# Designing a minibinder for a CGNR zinc finger protein

The target is a CGNR zinc finger domain-containing protein from Microbacteriaceae.

Target sequence: MNIPHTTATTPVLLDLVNSRLVLAEAIYDELGDDAAASAWLRAHGGSGSTAEVEGARRAREAFVPFLRGEASAEVFEPWLSAMHQSASLADGRLVWSLTADDEHVIGVRALTEWDALQSATGSRIRPCANPECQHFLVDHSKANSRKWHSMDSCGNRMKSRRHYARSKELAS

Starting binder sequence: SKPEQFEEAWLDFAQDMRYLERLARKIVWLAEKGGKQNDANAELGMETFESDLKSATEKFLRDIRKTLAQ

Structure prediction before any mutation:
Amino acid sequence: MNIPHTTATTPVLLDLVNSRLVLAEAIYDELGDDAAASAWLRAHGGSGSTAEVEGARRAREAFVPFLRGEASAEVFEPWLSAMHQSASLADGRLVWSLTADDEHVIGVRALTEWDALQSATGSRIRPCANPECQHFLVDHSKANSRKWHSMDSCGNRMKSRRHYARSKELAS
Amino acid sequence: SKPEQFEEAWLDFAQDMRYLERLARKIVWLAEKGGKQNDANAELGMETFESDLKSATEKFLRDIRKTLAQ
């Protein structure tokens, strides 16, 4: 097993749909600040351009409700329309690539990752079964039946402890 | 097969570590903002982080041991 020194391409889909965390009305959004979003994209192998930042936000807006079963695949029409295959010649060989402009490249990458996560037993990417948890998970097992991103965090304990502890501290 | 089971265990653990990294960033973000509410939420985040790290570690090692026993 190689320990990566540099990451060639960091998978983007799971990190994209998990880029926004809500805790007791506080929202931590990795894509909320423009500079932070640009850095986030560069860490995922993107350019970090303004177009790419806005495109990533729109891709998240499409993927999150789609993965929750709240929107149909029709939300992906802009990305399906924007992707195309192109070829280049490198080292004497024909190299094919899937390409899109900066506005669409993150959504296109996310769609290819989503496609790879479809299996005979269904999609391997799904929301945590705890309705108060906004985290998405990927199940790599053959059973493809994982329901929780963490049993401890997504059970009653996390919800009850956070609300109780915060309520007690506010009342002091 | 054993190789597939080892890879499944590693991929699950890697996913859990990426989640924990994100939670850690949120804890720091809350702590940097400061104030009674944000400090309380950072403390809850730290408790969650500790519990989830322990869970992820135990699951990974259990999966590896189970696969080795085959």

Every structure and binding outcome here is predicted from modeled complexes, not measured.

## The binder's first helix and its neighbors

Would one anticipate the variant with binder edits Gln15 to Ile and Tyr19 to Asn to bind less well than the template, the best design so far?

Prediction: Yes, much weaker binding is anticipated. In the template, Gln15 hydrogen-bonds to the backbone of target Val138, while Tyr19 rests against target His135 and His149. Isoleucine cannot make that bond, and asparagine lacks the ring. The variant cannot be placed reliably, and either edit could be responsible.

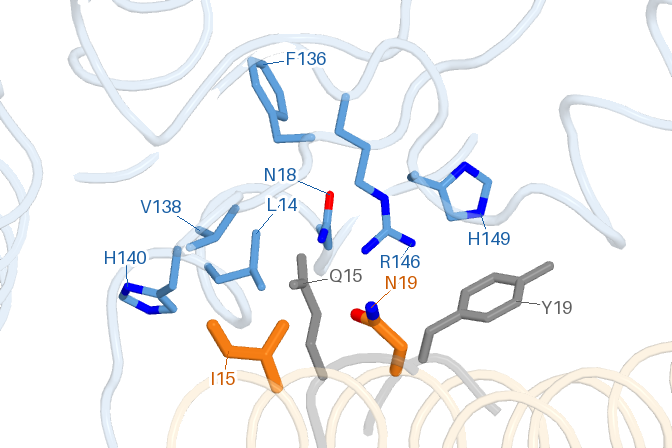
Gln15 to Ile and Tyr19 to Asn near target Val138 and His149, with old side chains gray, new ones orange and target residues blue. These views use one predicted model apiece and draw its polar contacts as dashes; the description keeps to bonds found in a majority of the models.

What is the expected binding outcome of Arg18 to Lys?

Prediction: Likely comparable to the template. Both side chains form a salt bridge with target Asp15, so either positive group seems to serve. Arg18 stays.

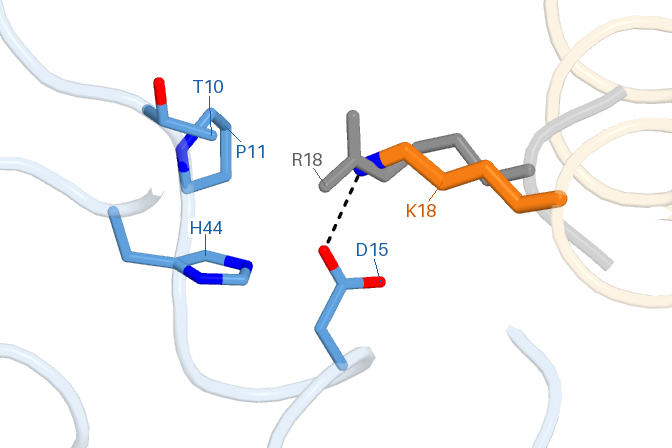
Arg18 to Lys near target Asp15 and His44.

Is the Asp16 to Thr variant worth pursuing for binding?

Prediction: Not for binding, which looks unchanged. Threonine gives up the salt bridge to target Arg146 and finds no lasting partner, suggesting that this bridge contributes little. The edit is dropped.

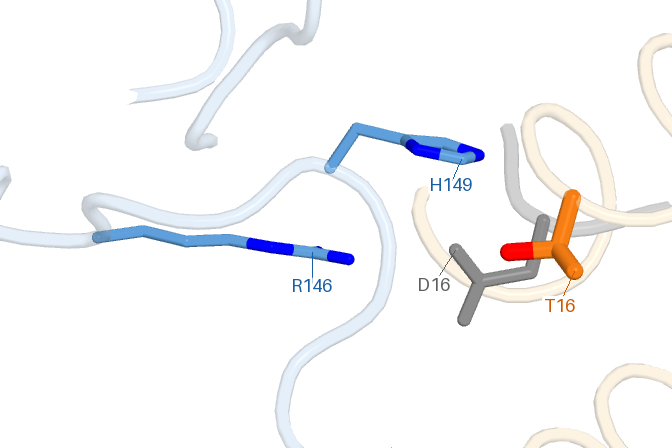
Asp16 to Thr near target Arg146 and His149.

Are Asp16 to Gln and Thr48 to Ile together expected to increase affinity?

Prediction: Yes, an increase is expected. Gln16 trades the salt bridge for a hydrogen bond to the backbone of target His149. On the second helix, Thr48 only grazes target Ser153, whereas the more hydrophobic Ile48 lies against target Arg157. Either edit may supply the gain, and both enter the template.

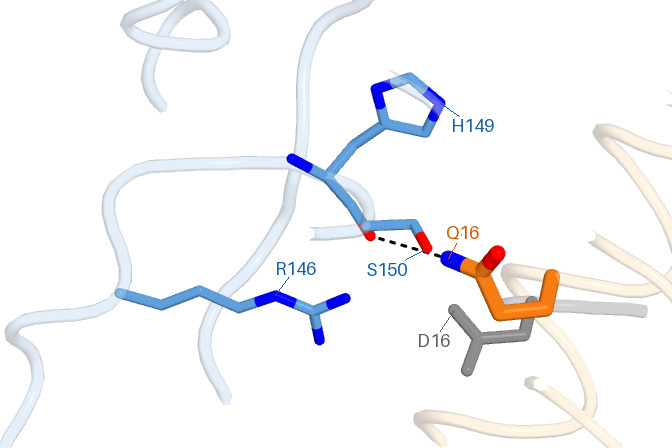
Asp16 to Gln near target Arg146, His149 and Ser150.

## The patch from target Leu21 to Tyr28 and other contacts

After Lys26 to Phe, does the binder hold the target more or less avidly?

Prediction: Much more avidly, it seems. Lys26, on the first helix, lies against target Leu21, Leu23, Ala26 and Tyr28 and makes backbone hydrogen bonds there. Phenylalanine loses those bonds but extends the packing to target Val22 and Ile27. A broad, uncharged ring probably suits this hydrophobic patch better. Phe26 joins the template.

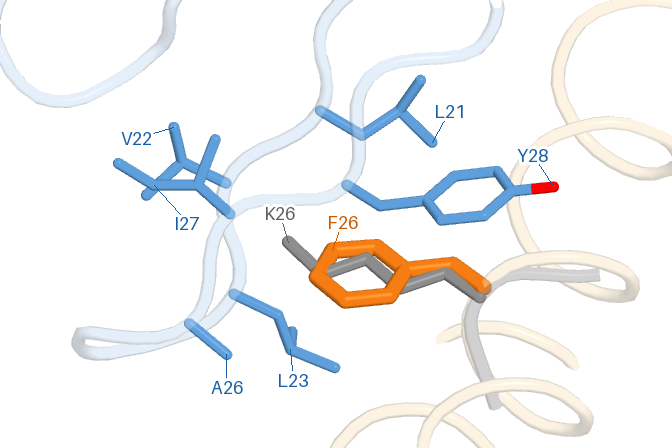
Lys26 to Phe against the target stretch from Leu21 to Tyr28.

Would one anticipate weaker binding from Phe26 to Leu with Ser55 to Lys?

Prediction: Yes, weaker binding is anticipated. Leucine no longer reaches target Val22, Ala26 or Ile27. On the second helix, Lys55 gains a salt bridge to target Asp152, but binder Asp52 loses its hydrogen bonds to target Ser153. Either loss could matter, and neither edit is kept.

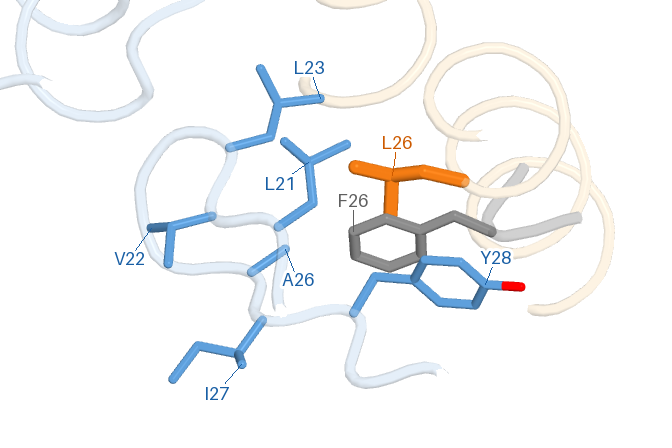
Phe26 to Leu near target Leu21, Leu23 and Tyr28.

How is binding expected to respond to Glu7 to Gln, Gln15 to Arg, Tyr19 to Phe and Asp52 to Lys?

Prediction: Likely severely impaired. No dependable complex emerges. Glu7 has no lasting target partner, and Phe19 retains a ring, so suspicion falls on the other edits. Arg15 replaces the glutamine bonded to target Val138, and Lys52 reverses the charge of a residue that hydrogen-bonds to target Ser150 and Ser153. The template stands.

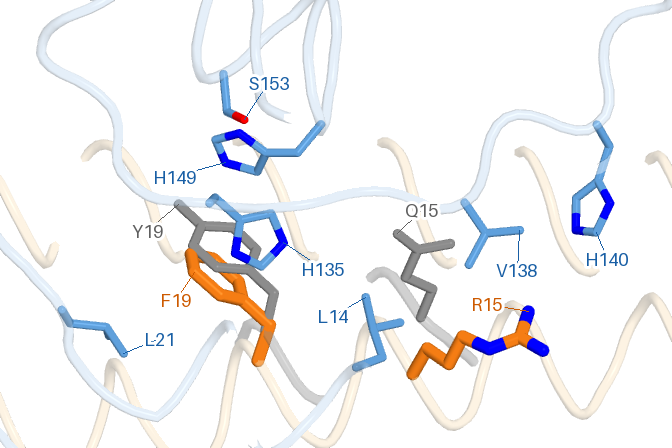
Gln15 to Arg and Tyr19 to Phe near target Leu14, His135, Val138 and His149.

Is the Glu47 to Lys variant worth pursuing for binding?

Prediction: Not on its own; binding looks about the same. Neither side chain makes a persistent target contact from this second-helix position, which may be why the charge reversal matters little. Glu47 remains.

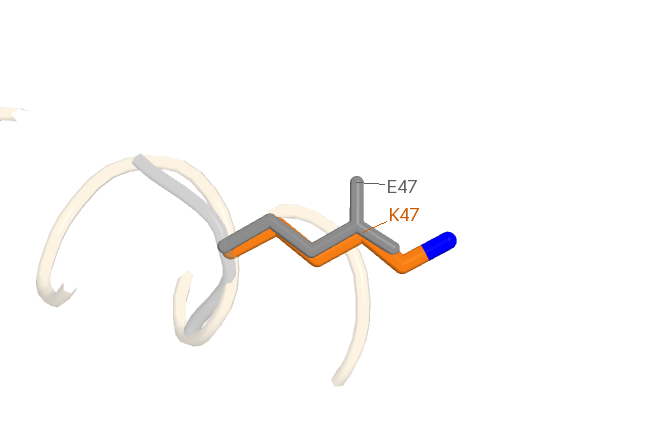
Glu47 to Lys, with no target residue near enough to be shown.

Are Tyr19 to Phe, Arg25 to Glu, Phe26 to Ser and Gly45 to Asp expected to increase affinity?

Prediction: No; a large decrease is expected. The binder shifts on the target. Phe19 keeps its histidine contacts, but little Ser26 merely brushes target Leu23. Glu25 hydrogen-bonds to target Tyr28 yet brings negative charge close to target Glu30, and Asp45 hardly meets target Arg157. Uncovering the hydrophobic patch is a plausible main cause, though it is not isolated. All are discarded.

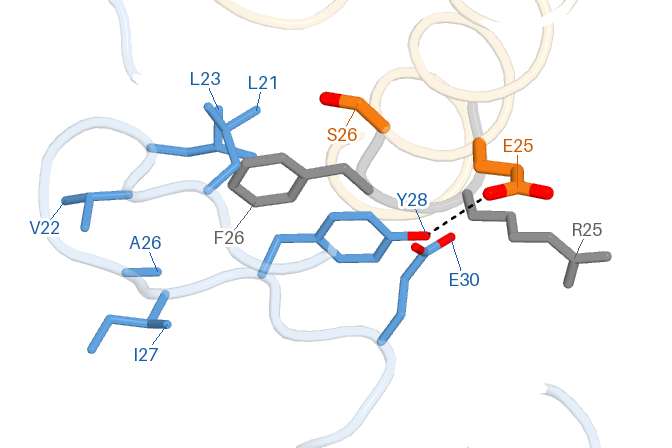
Phe26 to Ser and Arg25 to Glu near target Leu23, Tyr28 and Glu30.

After Gln16 to Trp, is binding more or less avid?

Prediction: Less avid, it seems. Tryptophan leans on target His149 and Ser150 but loses the backbone hydrogen bond. Binder Ser51 also loses its bond to target Asp152, and binder Asp52 its bond to the backbone of target Ser153. The bulky ring may disturb this polar loop, so Gln16 stays.

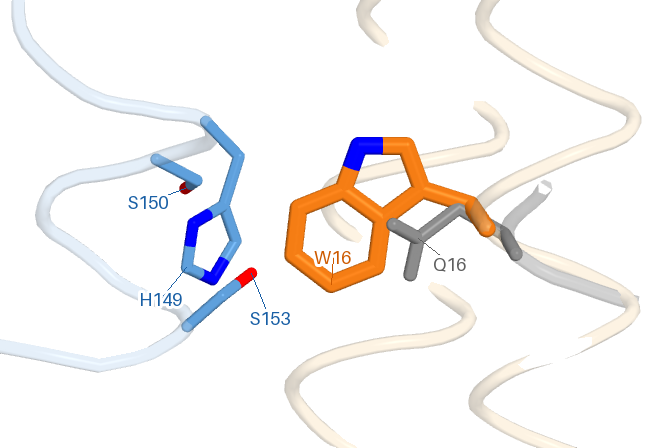
Gln16 to Trp near target His149, Ser150 and Ser153.

Would one anticipate the Phe26 to Pro variant to bind less well than the template?

Prediction: Yes, far weaker binding is anticipated. Proline touches only target Leu21 and Tyr28, and binder Leu44 loses contact with target Leu23. Proline also lacks the backbone hydrogen a helix needs, so distortion may compound the poorer coverage. Phe26 is retained.

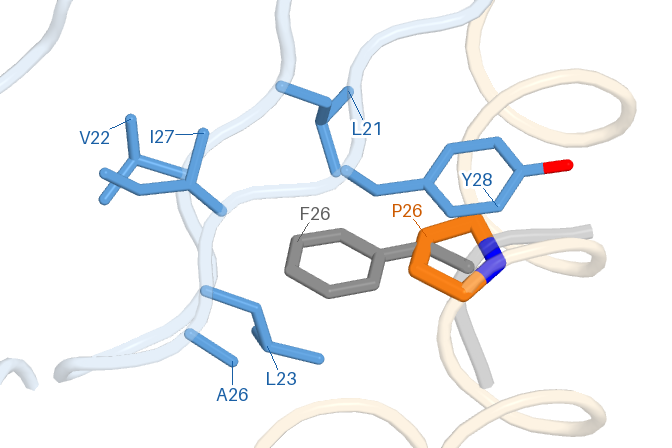
Phe26 to Pro against target residues Leu21 through Tyr28.

## Contacts across both binder helices

What is the expected outcome of Asp12 to Trp, Phe26 to Met, Asn41 to Tyr and Glu47 to Lys?

Prediction: Likely improved over the template. On the first helix, Trp12 exchanges a salt bridge with target Arg146 for packing against Leu137, Arg146 and His149. Flexible, hydrophobic Met26 covers the same patch as phenylalanine except for Val22.

On the second helix, Tyr41 turns a glancing contact into packing against target Ala24 and Ala26 and a hydrogen bond to Glu25. Lys47 now lies against target Tyr164 and hydrogen-bonds to it, although this edit alone made no difference. The credit cannot be divided, and all four enter the template.

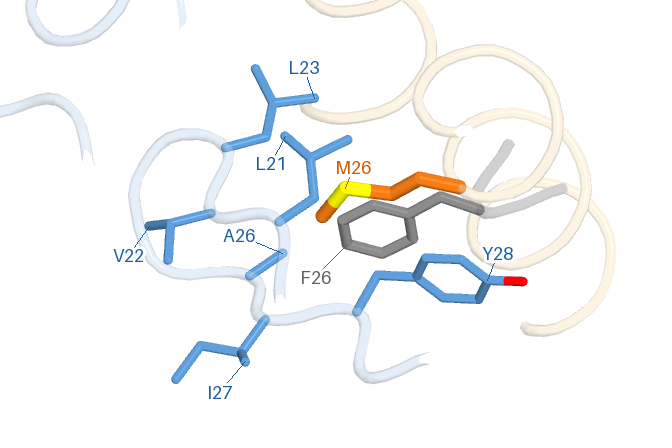
Phe26 to Met near target Leu21, Leu23, Ala26, Ile27 and Tyr28.

Is the variant with Gln15 to Ile, Met26 to Asp, Leu30 to Ile and Tyr41 to Lys worth pursuing?

Prediction: No, it is expected to bind far worse. Its position on the target is uncertain, so any explanation rests on the template. Ile15 cannot hydrogen-bond to target Val138, Asp26 would put a charge on the hydrophobic patch, and Lys41 removes the ring beside target Ala24 and Ala26. Leu30 has only marginal contacts to lose.

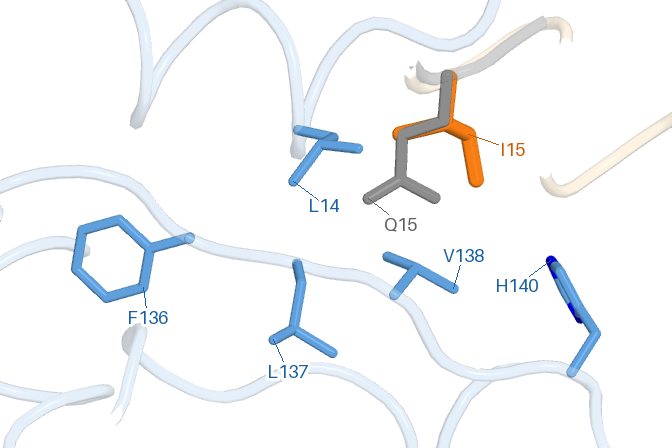
Gln15 to Ile near target Leu14 and Val138, with the variant overlaid on the template's pose.

Are Glu8 to Lys, Lys36 to Arg, Leu44 to Gln and Lys59 to Ile expected to increase affinity?

Prediction: No; a decrease is expected. Lys8 gains a backbone hydrogen bond to target His140 but leaves Ser141, and Arg36 loses contact with target Ser172. Ile59 removes a positive charge near target Arg146. On the second helix, Leu44 lies against target Leu23, Arg161 and Ala165, while polar Gln44 keeps only Leu23, which may contribute to the decline. The template is unchanged.

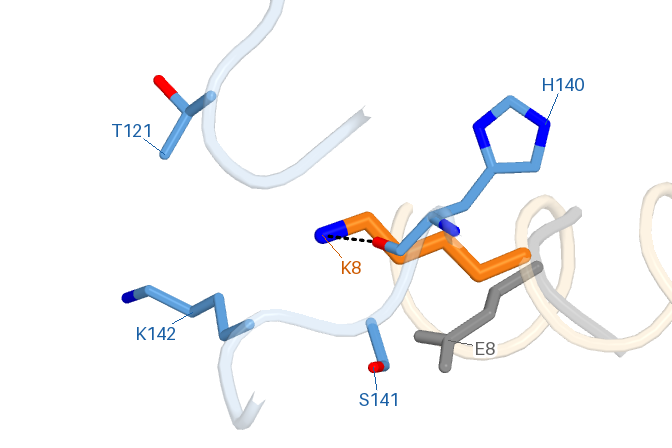
Glu8 to Lys near target His140, Ser141 and Lys142.

After Leu11 to Tyr, Tyr19 to Asp, Lys36 to Ile and Leu44 to Ala, is binding more or less avid?

Prediction: Less avid, it seems. Tyr11 adds target Val138 to its contact with His140, but Asp19 only skims target His135 and His149. Ile36 and Ala44 have no lasting target partners. The smaller side chains at 19 and 44 probably give up useful packing, and none of the edits is kept.

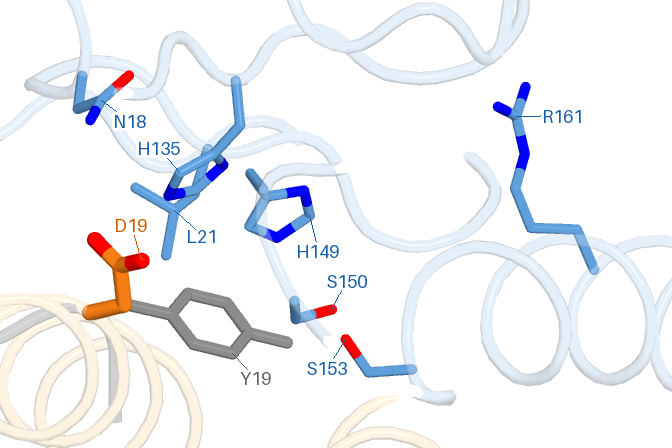
Tyr19 to Asp near target Asn18, His135 and His149.

Would one anticipate weaker binding from Tyr19 to Phe, Lys36 to His, Tyr41 to Leu and Ile48 to Gln?

Prediction: No, comparable binding is anticipated. Phe19 preserves the histidine contacts, suggesting that the hydroxyl is dispensable. His36 leaves target Ser172, Leu41 loses the bond to target Glu25, and Gln48 leaves target Arg161. These contacts may be minor, or offset by a new salt bridge from binder Arg22 to target Glu30. The template stays.

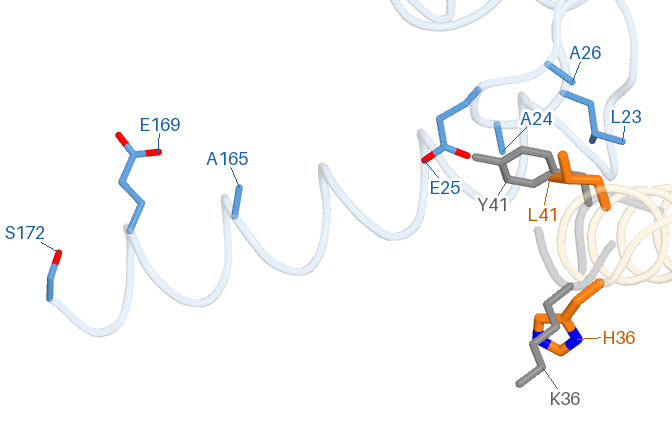
Tyr41 to Leu and Lys36 to His near target Ala24, Glu25, Ala26 and Ser172.

What is the expected binding outcome of Tyr41 to Ile?

Prediction: Likely comparable to the template. Isoleucine loses the hydrogen bond to target Glu25 but nestles against Leu23, Ala24 and Ala26, so nonpolar packing appears sufficient here. Tyr41 is retained.

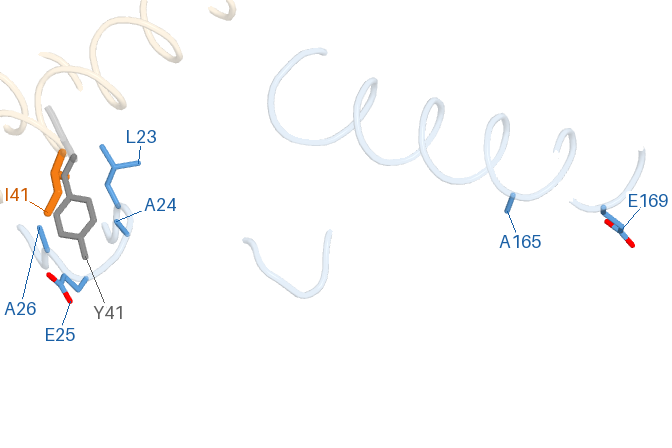
Tyr41 to Ile near target Leu23, Ala24, Glu25 and Ala26.

## What the target wants from a binder

The best design carries Asp12 to Trp, Asp16 to Gln, Lys26 to Met, Asn41 to Tyr, Glu47 to Lys and Thr48 to Ile. It is predicted to bind far better than the starting binder.

Final binder sequence: SKPEQFEEAWLWFAQQMRYLERLARMIVWLAEKGGKQNDAYAELGMKIFESDLKSATEKFLRDIRKTLAQ

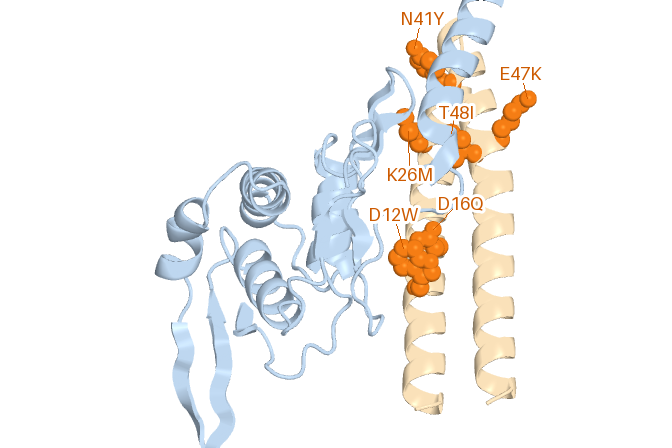
The final complex, with the target pale blue, the binder pale orange and side chains that differ from the start as orange spheres.

The predictions most clearly favor a large hydrophobic side chain at binder position 26, covering the target from Leu21 to Tyr28. Phenylalanine has direct support, and methionine works alongside other edits. They also favor Gln16 over tryptophan beside target His149.

Combined edits give less certain support to Gln15 bonding to target Val138, an aromatic ring at 19 against the target histidines, and Leu44 against target Leu23, Arg161 and Ala165. The same holds for Trp12 beside target Arg146 and Asp52 beside target Ser150 and Ser153. Position 18 accepts arginine or lysine opposite target Asp15, and position 41 accepts tyrosine or isoleucine.

The predictions argue against proline at 26 and, more tentatively, against serine or aspartate there, replacing Gln15, losing the ring at 19, or making 44 small or polar. Overall, they favor covering the target's nonpolar surfaces while preserving the hydrogen bonds around them.